# Editing a minibinder against a Pedobacter SusC/RagA receptor

The target was a TonB-dependent outer membrane receptor of the SusC/RagA subfamily, from Pedobacter.

Target sequence: MKQLYFSFLIFAFAVPAFAQEADVVNKVPGVPKQITDPKTIRICVPSRAGIIANPPLWVVNDVLMNGDVVTNFIRPASIESIDVRKDASTTARYGTSGQNGVVIIKLKKDLQLWNLKELFKNFGIRNKNQDFPVFIDKKELVNRTDFFIVNDIVASVKVVTVNDMPSRKNKVIQVTLKPL

Starting binder: QPLPADSGSIPFDPDNPSESLRSFYRYFRRRLREAERAAPRASRRRRSRNFLESILDLLELFLEAAEAAEAAAR

This is the structural model for those sequences.
């Protein structure tokens, strides 16, 4: 059974509010959302990756990634293929990390997956400015070490001042994503 | 050829990501229902359901993004 009902964008809330018919009996209102740092990136729709007790391993162009990063920074238009594997030979390749299954995503040709340092380098952020807080659109990036993004979805990366007070403490790195 | 219950490789059409994602979602939703009906042991059933549920959660988010992009392009 292959029914797909979602759309992910700033304010892309309409589809799940209407359709919702999951006929799967799980369900649940009343399950507490995972407590998250307010600086965690949540764009429009809460990520459910942190609620899953036994998450699969996510592999994007041979890079191991966290599910929250995948859902926020890999857009459907960037994807060439998705493979979902739970067979023994595939999961054994990844050891214990693959024991709960592996989701393998290949990006379209010529797209690159950048970590934060590669993002800064490609947009000319000098090393002395790389320690400022990072915002992806309107949300602060909390976990910088697990961050990856597809290069094609980034519109700009700039050092900006967020308050009227002149101070290095008021500088941030603003990452702006392209519109969908 | 039948795929394992928790595995699937369905071609993704880059020019029509919403339809590709709908096809994936329907496939894994059917697998989840099959796993729920054939649940002889609790621990084995829980692990298969958790994997399939996480895949469906991802596909829901990707489909939402694809449909929003499609709507914005109109």
């Amino acid at each position: 059974m292959k029914q797909l009902y979602f759309s992910f964008l700033i304010f892309a809330f309409a589809v799940p509010a209407f359709a919702q018919e999951a006929d799967v009996v799980n369900k649940v209102p009343g399950v507490p959302k995972q407590i998250t740092d307010p600086k965690t990136i949540r764009i429009c729709v809460p990520s459910r990756a942190g609620i899953i007790a036994n998450p699969p391993l996510w592999v994007v162009n041979d890079v191991l990634m966290n599910g929250d990063v995948v859902t926020n920074f890999i857009r459907p238009a960037s994807i060439e293929s998705i493979d979902v594997r739970k067979d023994a030979s595939t999961t054994a390749r990844y050891g214990t990390s693959g024991q709960n299954g592996v989701v393998i995503i290949k990006l379209k040709k010529d797209l690159q997956l950048w970590n934060l340092k590669e993002l800064f380098k490609n947009f000319g952020i000098r090393n002395k400015n790389q320690d400022f807080p990072v915002f992806i659109d309107k949300k602060e990036l909390v976990n910088r070490t697990d961050f990856f993004i597809v290069n094609d979805i980034v519109a700009s990366v700039k050092v900006v001042t967020v308050n009227d007070m002149p101070s290095r403490k008021n500088k941030v790195i603003q990452v702006t994503l392209k519109p969908l | 050829q039948p795929l394992p219950a928790d595995s699937g490789s369905i071609p993704f059409d880059p020019d029509n990501p919403s339809e590709s994602l709908r096809s994936f979602y329907r496939y894994f939703r059917r697998r989840l229902r099959e796993a729920e009906r054939a649940a002889p042991r609790a621990s084995r059933r829980r692990r298969s359901r958790n994997f399939l549920e996480s895949i469906l959660d991802l596909l829901e988010l990707f489909l939402e993004a694809a449909e929003a992009a499609e709507a914005a392009a109109r």

All structures and binding outcomes here were predicted from models of the binder with its target, and none was measured.

## Round 1: A65Q

A65, in the binder's second helix, rested against the target's P76. Changing it to glutamine had a positive predicted effect, and this became the best design so far.

Q65 kept the P76 contact and added a hydrogen bond to the backbone of the target's T71. Its longer, polar side chain probably helped by reaching a partner that alanine could not.

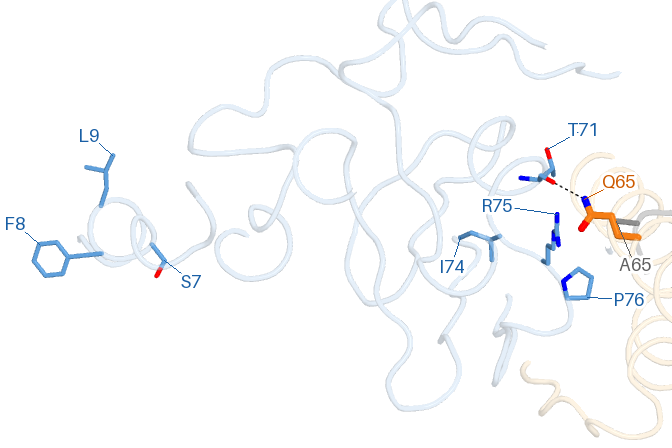
A65Q near T71, R75 and P76, with the old side chain in gray, the new one in orange and target residues in blue. These views use one predicted model apiece and draw its polar contacts as dashes; only those that persist from model to model count as bonds in the text.

## Round 2: P2R/F62L

P2, near the binder's N-terminus, had no lasting contact with the target, while F62 in the second helix lay against the target's P76 and I79. The predicted effect was negative, and both edits were dropped.

R2 found no partner, and L62 touched P76 but lost I79. Leucine may be too small to cover this hydrophobic patch, though the round did not separate the two edits.

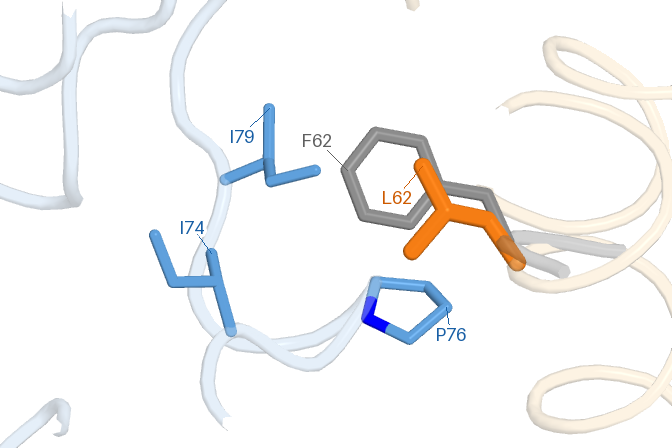
F62L beside the target's I74, P76 and I79, with the old binder laid onto the new pose.

## Round 3: F28W/A66K

F28, in the binder's first helix, touched the target's V84, and A66, in the second, touched its P76. Enlarging both had a strongly negative predicted effect.

The variant could not be placed on the target with confidence. A bulkier ring or a long, charged lysine might crowd these nonpolar contacts, but either edit could have been responsible.

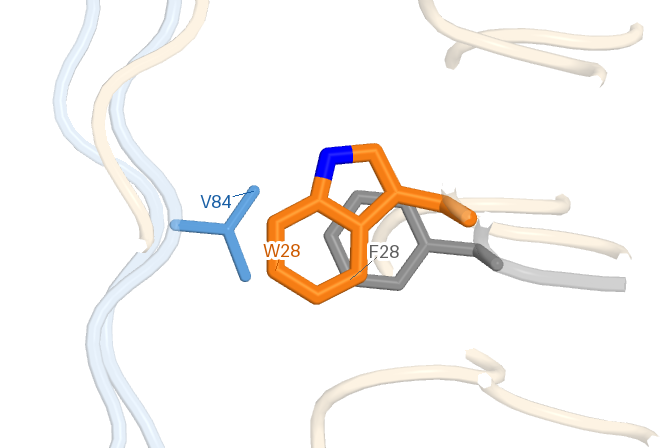
F28W near the target's V84, with the variant laid onto the earlier design's pose.

## Round 4: Q1L/P2R

Neither of the binder's first two residues held on to the target. The predicted effect of replacing them was neutral, so the best design so far stood.

L1 and R2 stayed free as well, and a new contact between the binder's P14 and the target's K108 brought no evident benefit. Since P2R was tolerated here, F62L was the likelier culprit in round 2.

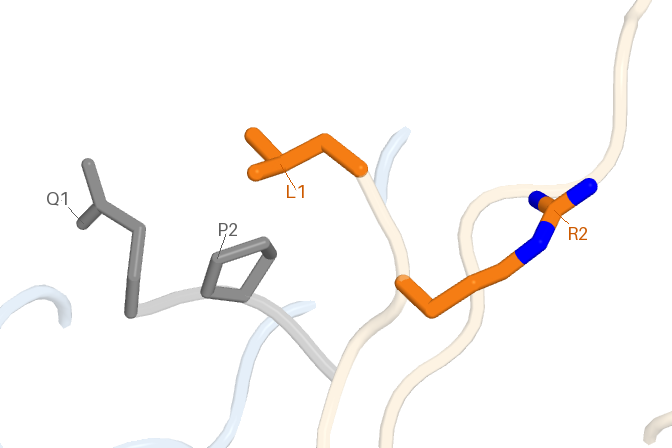
Q1L/P2R, with the old binder laid onto the new pose and no target residue close enough to draw.

## Round 5: Q65F

The binder's Q65 touched the target's P76 and hydrogen-bonded to the backbone of its T71. With phenylalanine there, the predicted effect was negative.

F65 still met P76, but its ring could not supply the hydrogen bond. Alanine and phenylalanine both fared worse than glutamine, suggesting that polarity mattered more here than size.

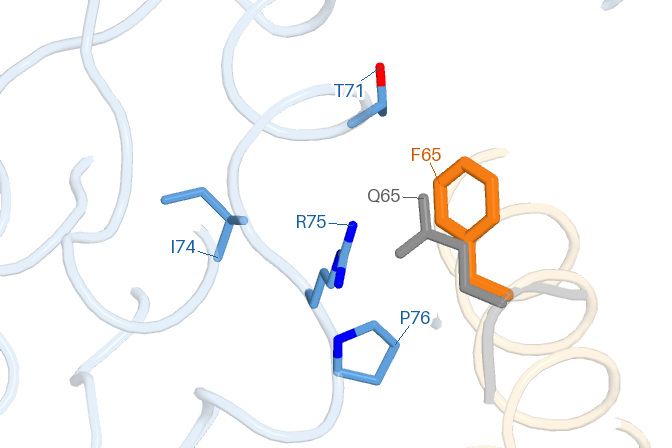
Q65F beside the target's T71, I74, R75 and P76.

## Round 6: I55F

I55, in the binder's second helix, sat against V84 on a target strand. This edit's predicted effect was negative.

F55 kept V84 and also reached the target's W58 and V103, so the contacts alone did not explain the result. Perhaps making room for the ring moved the binder into a poorer overall fit.

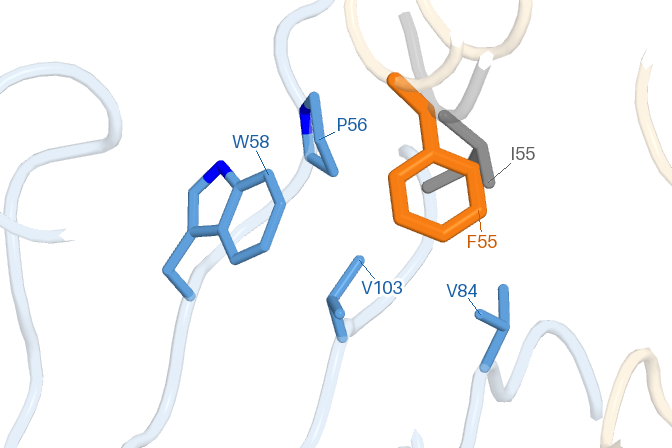
I55F among the target's P56, W58, V84 and V103.

## Round 7: F51Y

F51, in the binder's second helix, nestled among the target's P56, V84, K86 and G101. Adding a hydroxyl to its ring was neutral in predicted effect, and the edit was not kept.

Y51 retained only K86, while the binder's L58 picked up the target's V70 as the binder resettled. That gain may have offset the losses.

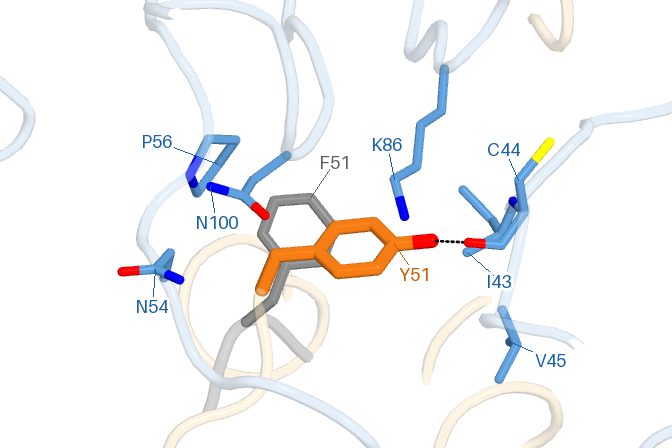
F51Y near the target's P56, K86 and N100, with the old binder laid onto the new pose.

## Round 8: L3E/F51M

L3, in the binder's opening loop, leaned on the target's R85, and F51 occupied its site by P56, V84, K86 and G101. Together the edits had a negative predicted effect.

No reliable binding position emerged. Glutamate might seem a natural partner for R85, but the pair also removed a leucine contact and an aromatic ring, and either loss could have mattered.

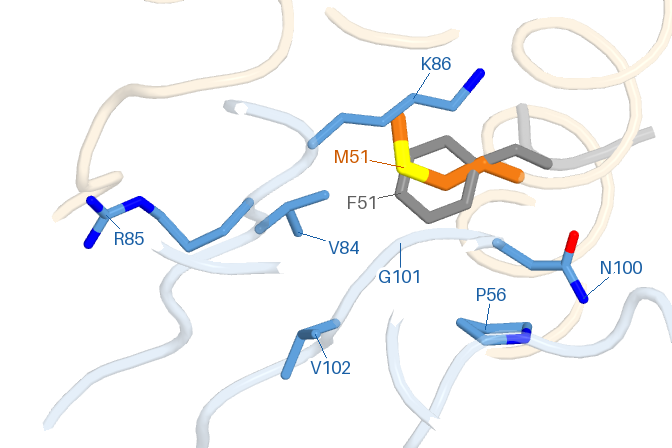
F51M near the target's P56, V84, K86 and G101, with the variant laid onto the earlier design's pose.

## Round 9: G8R/P14W

G8, in the binder's short strand, formed a backbone hydrogen bond with the target's V84, and P14, in the following loop, grazed its K108. The predicted effect was negative, and by a wide margin.

The modeled arrangement was too uncertain to read contacts from. Glycine and proline both shape a backbone in unusual ways, so either bulky replacement might have disturbed the strand pairing.

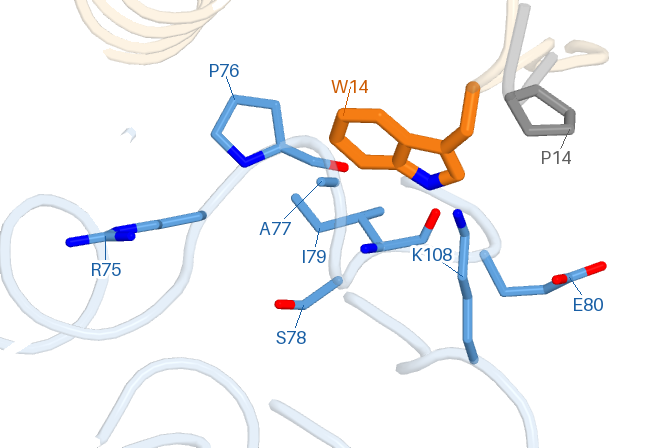
P14W near the target's P76, E80 and K108, with the variant laid onto the earlier design's pose.

## Round 10: Q1K/F51M

Methionine again replaced the binder's F51 beside the target's P56, V84, K86 and G101, this time with an edit at the unengaged Q1. The predicted effect came out negative.

K1 stayed free. M51 touched the target's P56, K86 and N100 but lost V84 and G101, and the binder's G8 lost its backbone bond to V84. With both methionine variants worse and tyrosine tolerated, the site seemed to prefer an aromatic ring.

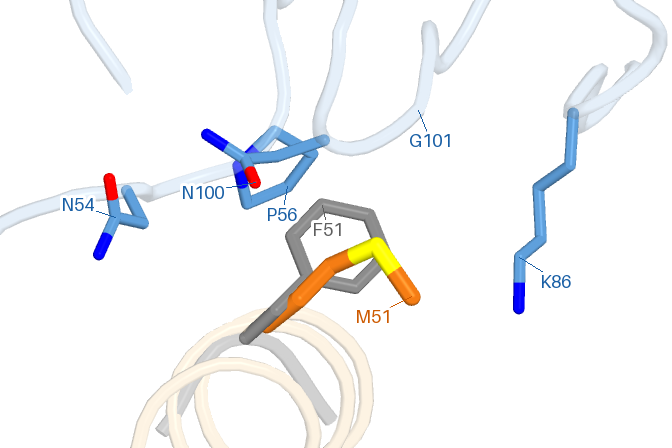
F51M near the target's P56, K86, N100 and G101, with the old binder laid onto the new pose.

## Round 11: R47K/F62S

In the binder's second helix, R47 brushed the target's K86 and N100, while F62 covered its P76 and I79. A large negative effect was predicted.

The variant had no dependable placement. R47K preserved the charge, whereas F62S traded a large hydrophobic group for a small polar one, making it the more plausible cause.

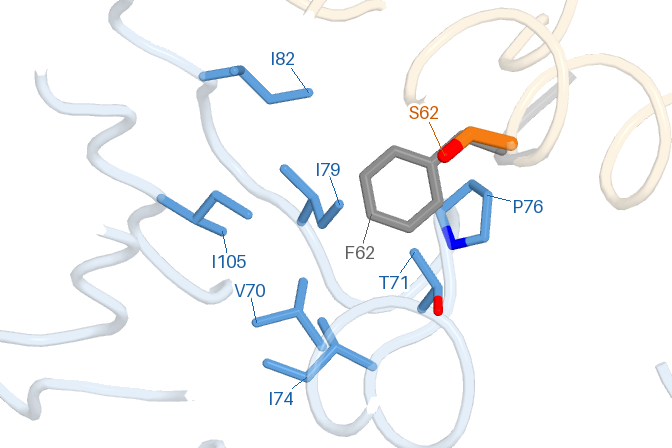
F62S facing the target's P76, I79, I82 and I105, with the variant laid onto the earlier design's pose.

## Round 12: F62I/Q65M

The binder's F62 and Q65 both touched the target's P76, with F62 also reaching I79 and Q65 bonding to T71. The predicted effect was sharply negative.

Where this variant would sit was unclear. Isoleucine lacks phenylalanine's broad face and methionine lacks glutamine's amide, so both edits may have contributed.

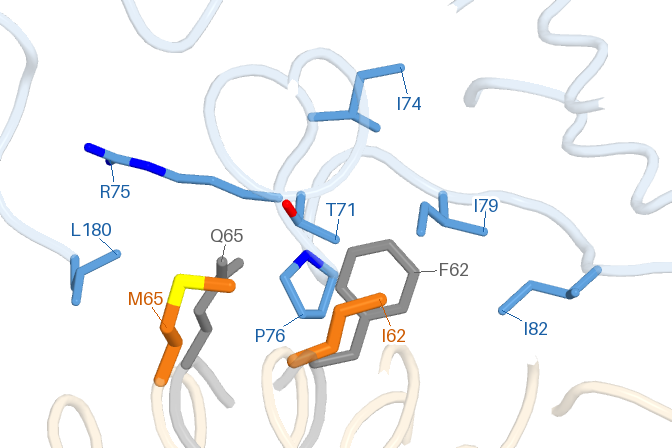
F62I/Q65M near the target's T71, P76 and I79, with the variant laid onto the earlier design's pose.

## Round 13: S7N/P11T

In the best design so far, neither S7, just before the binder's strand, nor P11, within it, made lasting target contact. The predicted effect was strongly positive, and both edits were carried forward.

N7 lay against the target's R85 and hydrogen-bonded to D87 and the backbone of K86. T11 only skimmed the target's E80 and S81, while the binder's F12 gained contact with E80. Asparagine's amide probably anchored the loop, and removing proline may have helped the strand pair, but neither edit was tested alone.

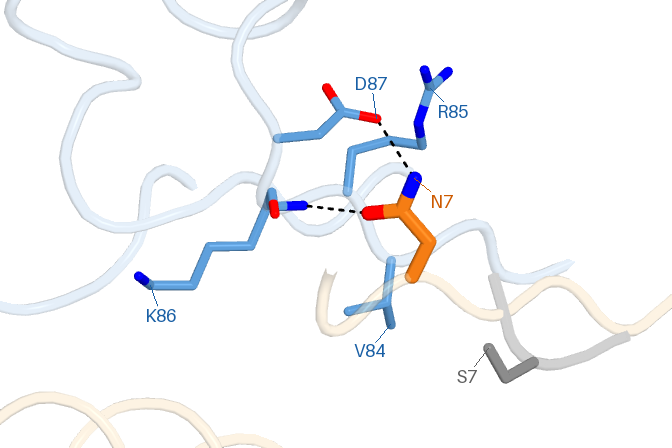
S7N beside the target's R85, K86 and D87, with the old binder laid onto the new pose.

## Round 14: F12L/R47Q

F12, just past the binder's strand, touched the target's P76, I79, E80 and I82 and shared a backbone hydrogen bond with E80. The binder's R47 by now had no regular partner. This pair had a positive predicted effect and joined the best design so far.

L12 kept I79, I82 and the backbone bond but gave up the other contacts, and Q47 stayed free. The contacts offered no clear explanation. Leucine may have fitted more easily, or removing a positive charge near the target's K86 may have helped.

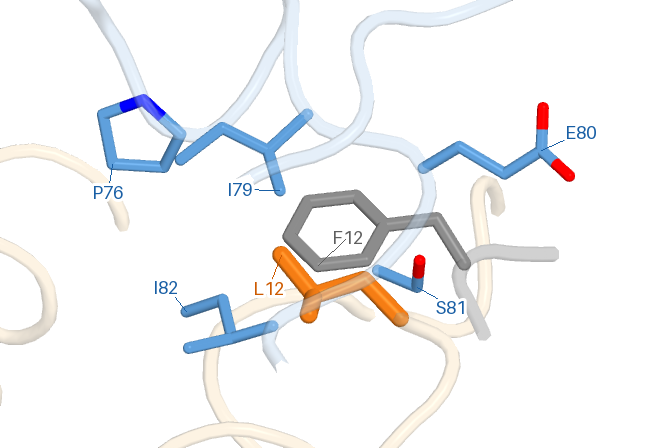
F12L beside the target's P76, I79, E80 and I82.

## Round 15: N50A/E53R

In the binder's second helix, N50 lightly touched the target's I52 and A53, and E53 just reached its S47. The predicted effect was essentially nil, and the edits were set aside.

Neither new residue engaged the target, though the binder's A69 gained contact with the target's L180. The lost contacts had probably contributed little.

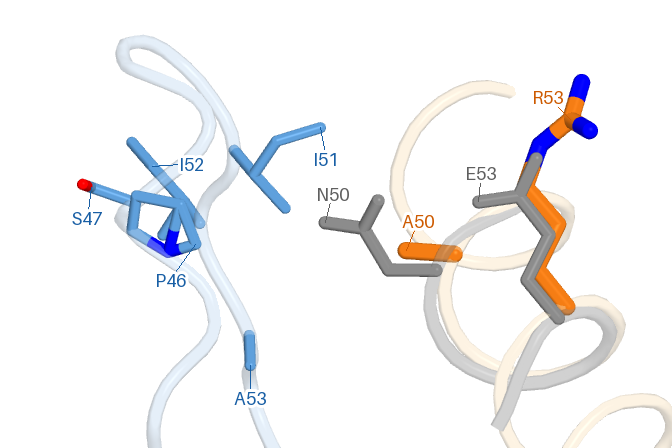
N50A/E53R near the target's S47, I52 and A53, with the old binder laid onto the new pose.

## What this target wants from a binder

The best design overall came from round 14 and carried S7N/P11T/F12L/R47Q/A65Q. It was predicted to be far better than the start, with a confidently modeled interface.

Final binder: QPLPADNGSITLDPDNPSESLRSFYRYFRRRLREAERAAPRASRRRQSRNFLESILDLLELFLEQAEAAEAAAR

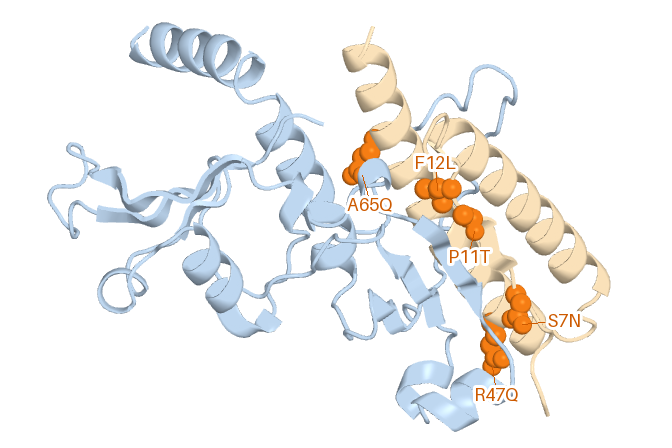
The final complex, with the target in pale blue, the binder in pale orange and the changed side chains as orange spheres.

The predictions favored a binder that pairs with the target's strand, through backbone bonds from binder G8, I10 and L12 to target V84, I82 and E80. They also favored asparagine at binder position 7, bonding to the target's K86 and D87, along with threonine at 11 and leucine at 12, though each arrived with another edit.

The helices supplied hydrophobic cover. The binder's F24, F28 and I55 met the target's V84, and its L58 and L61 met W58 and T71. Binder position 51 did best with an aromatic ring, and 62 with phenylalanine against the target's P76, I79, I82 and I105. Glutamine was favored at 65, beside the target's P76, although its bond to T71 was absent from the final model.

The predictions argued against phenylalanine at binder positions 55 and 65. Less certainly, because the edits came in pairs, they discouraged methionine at 51, smaller residues at 62, and added bulk at 8 and 14 or at 28 and 66.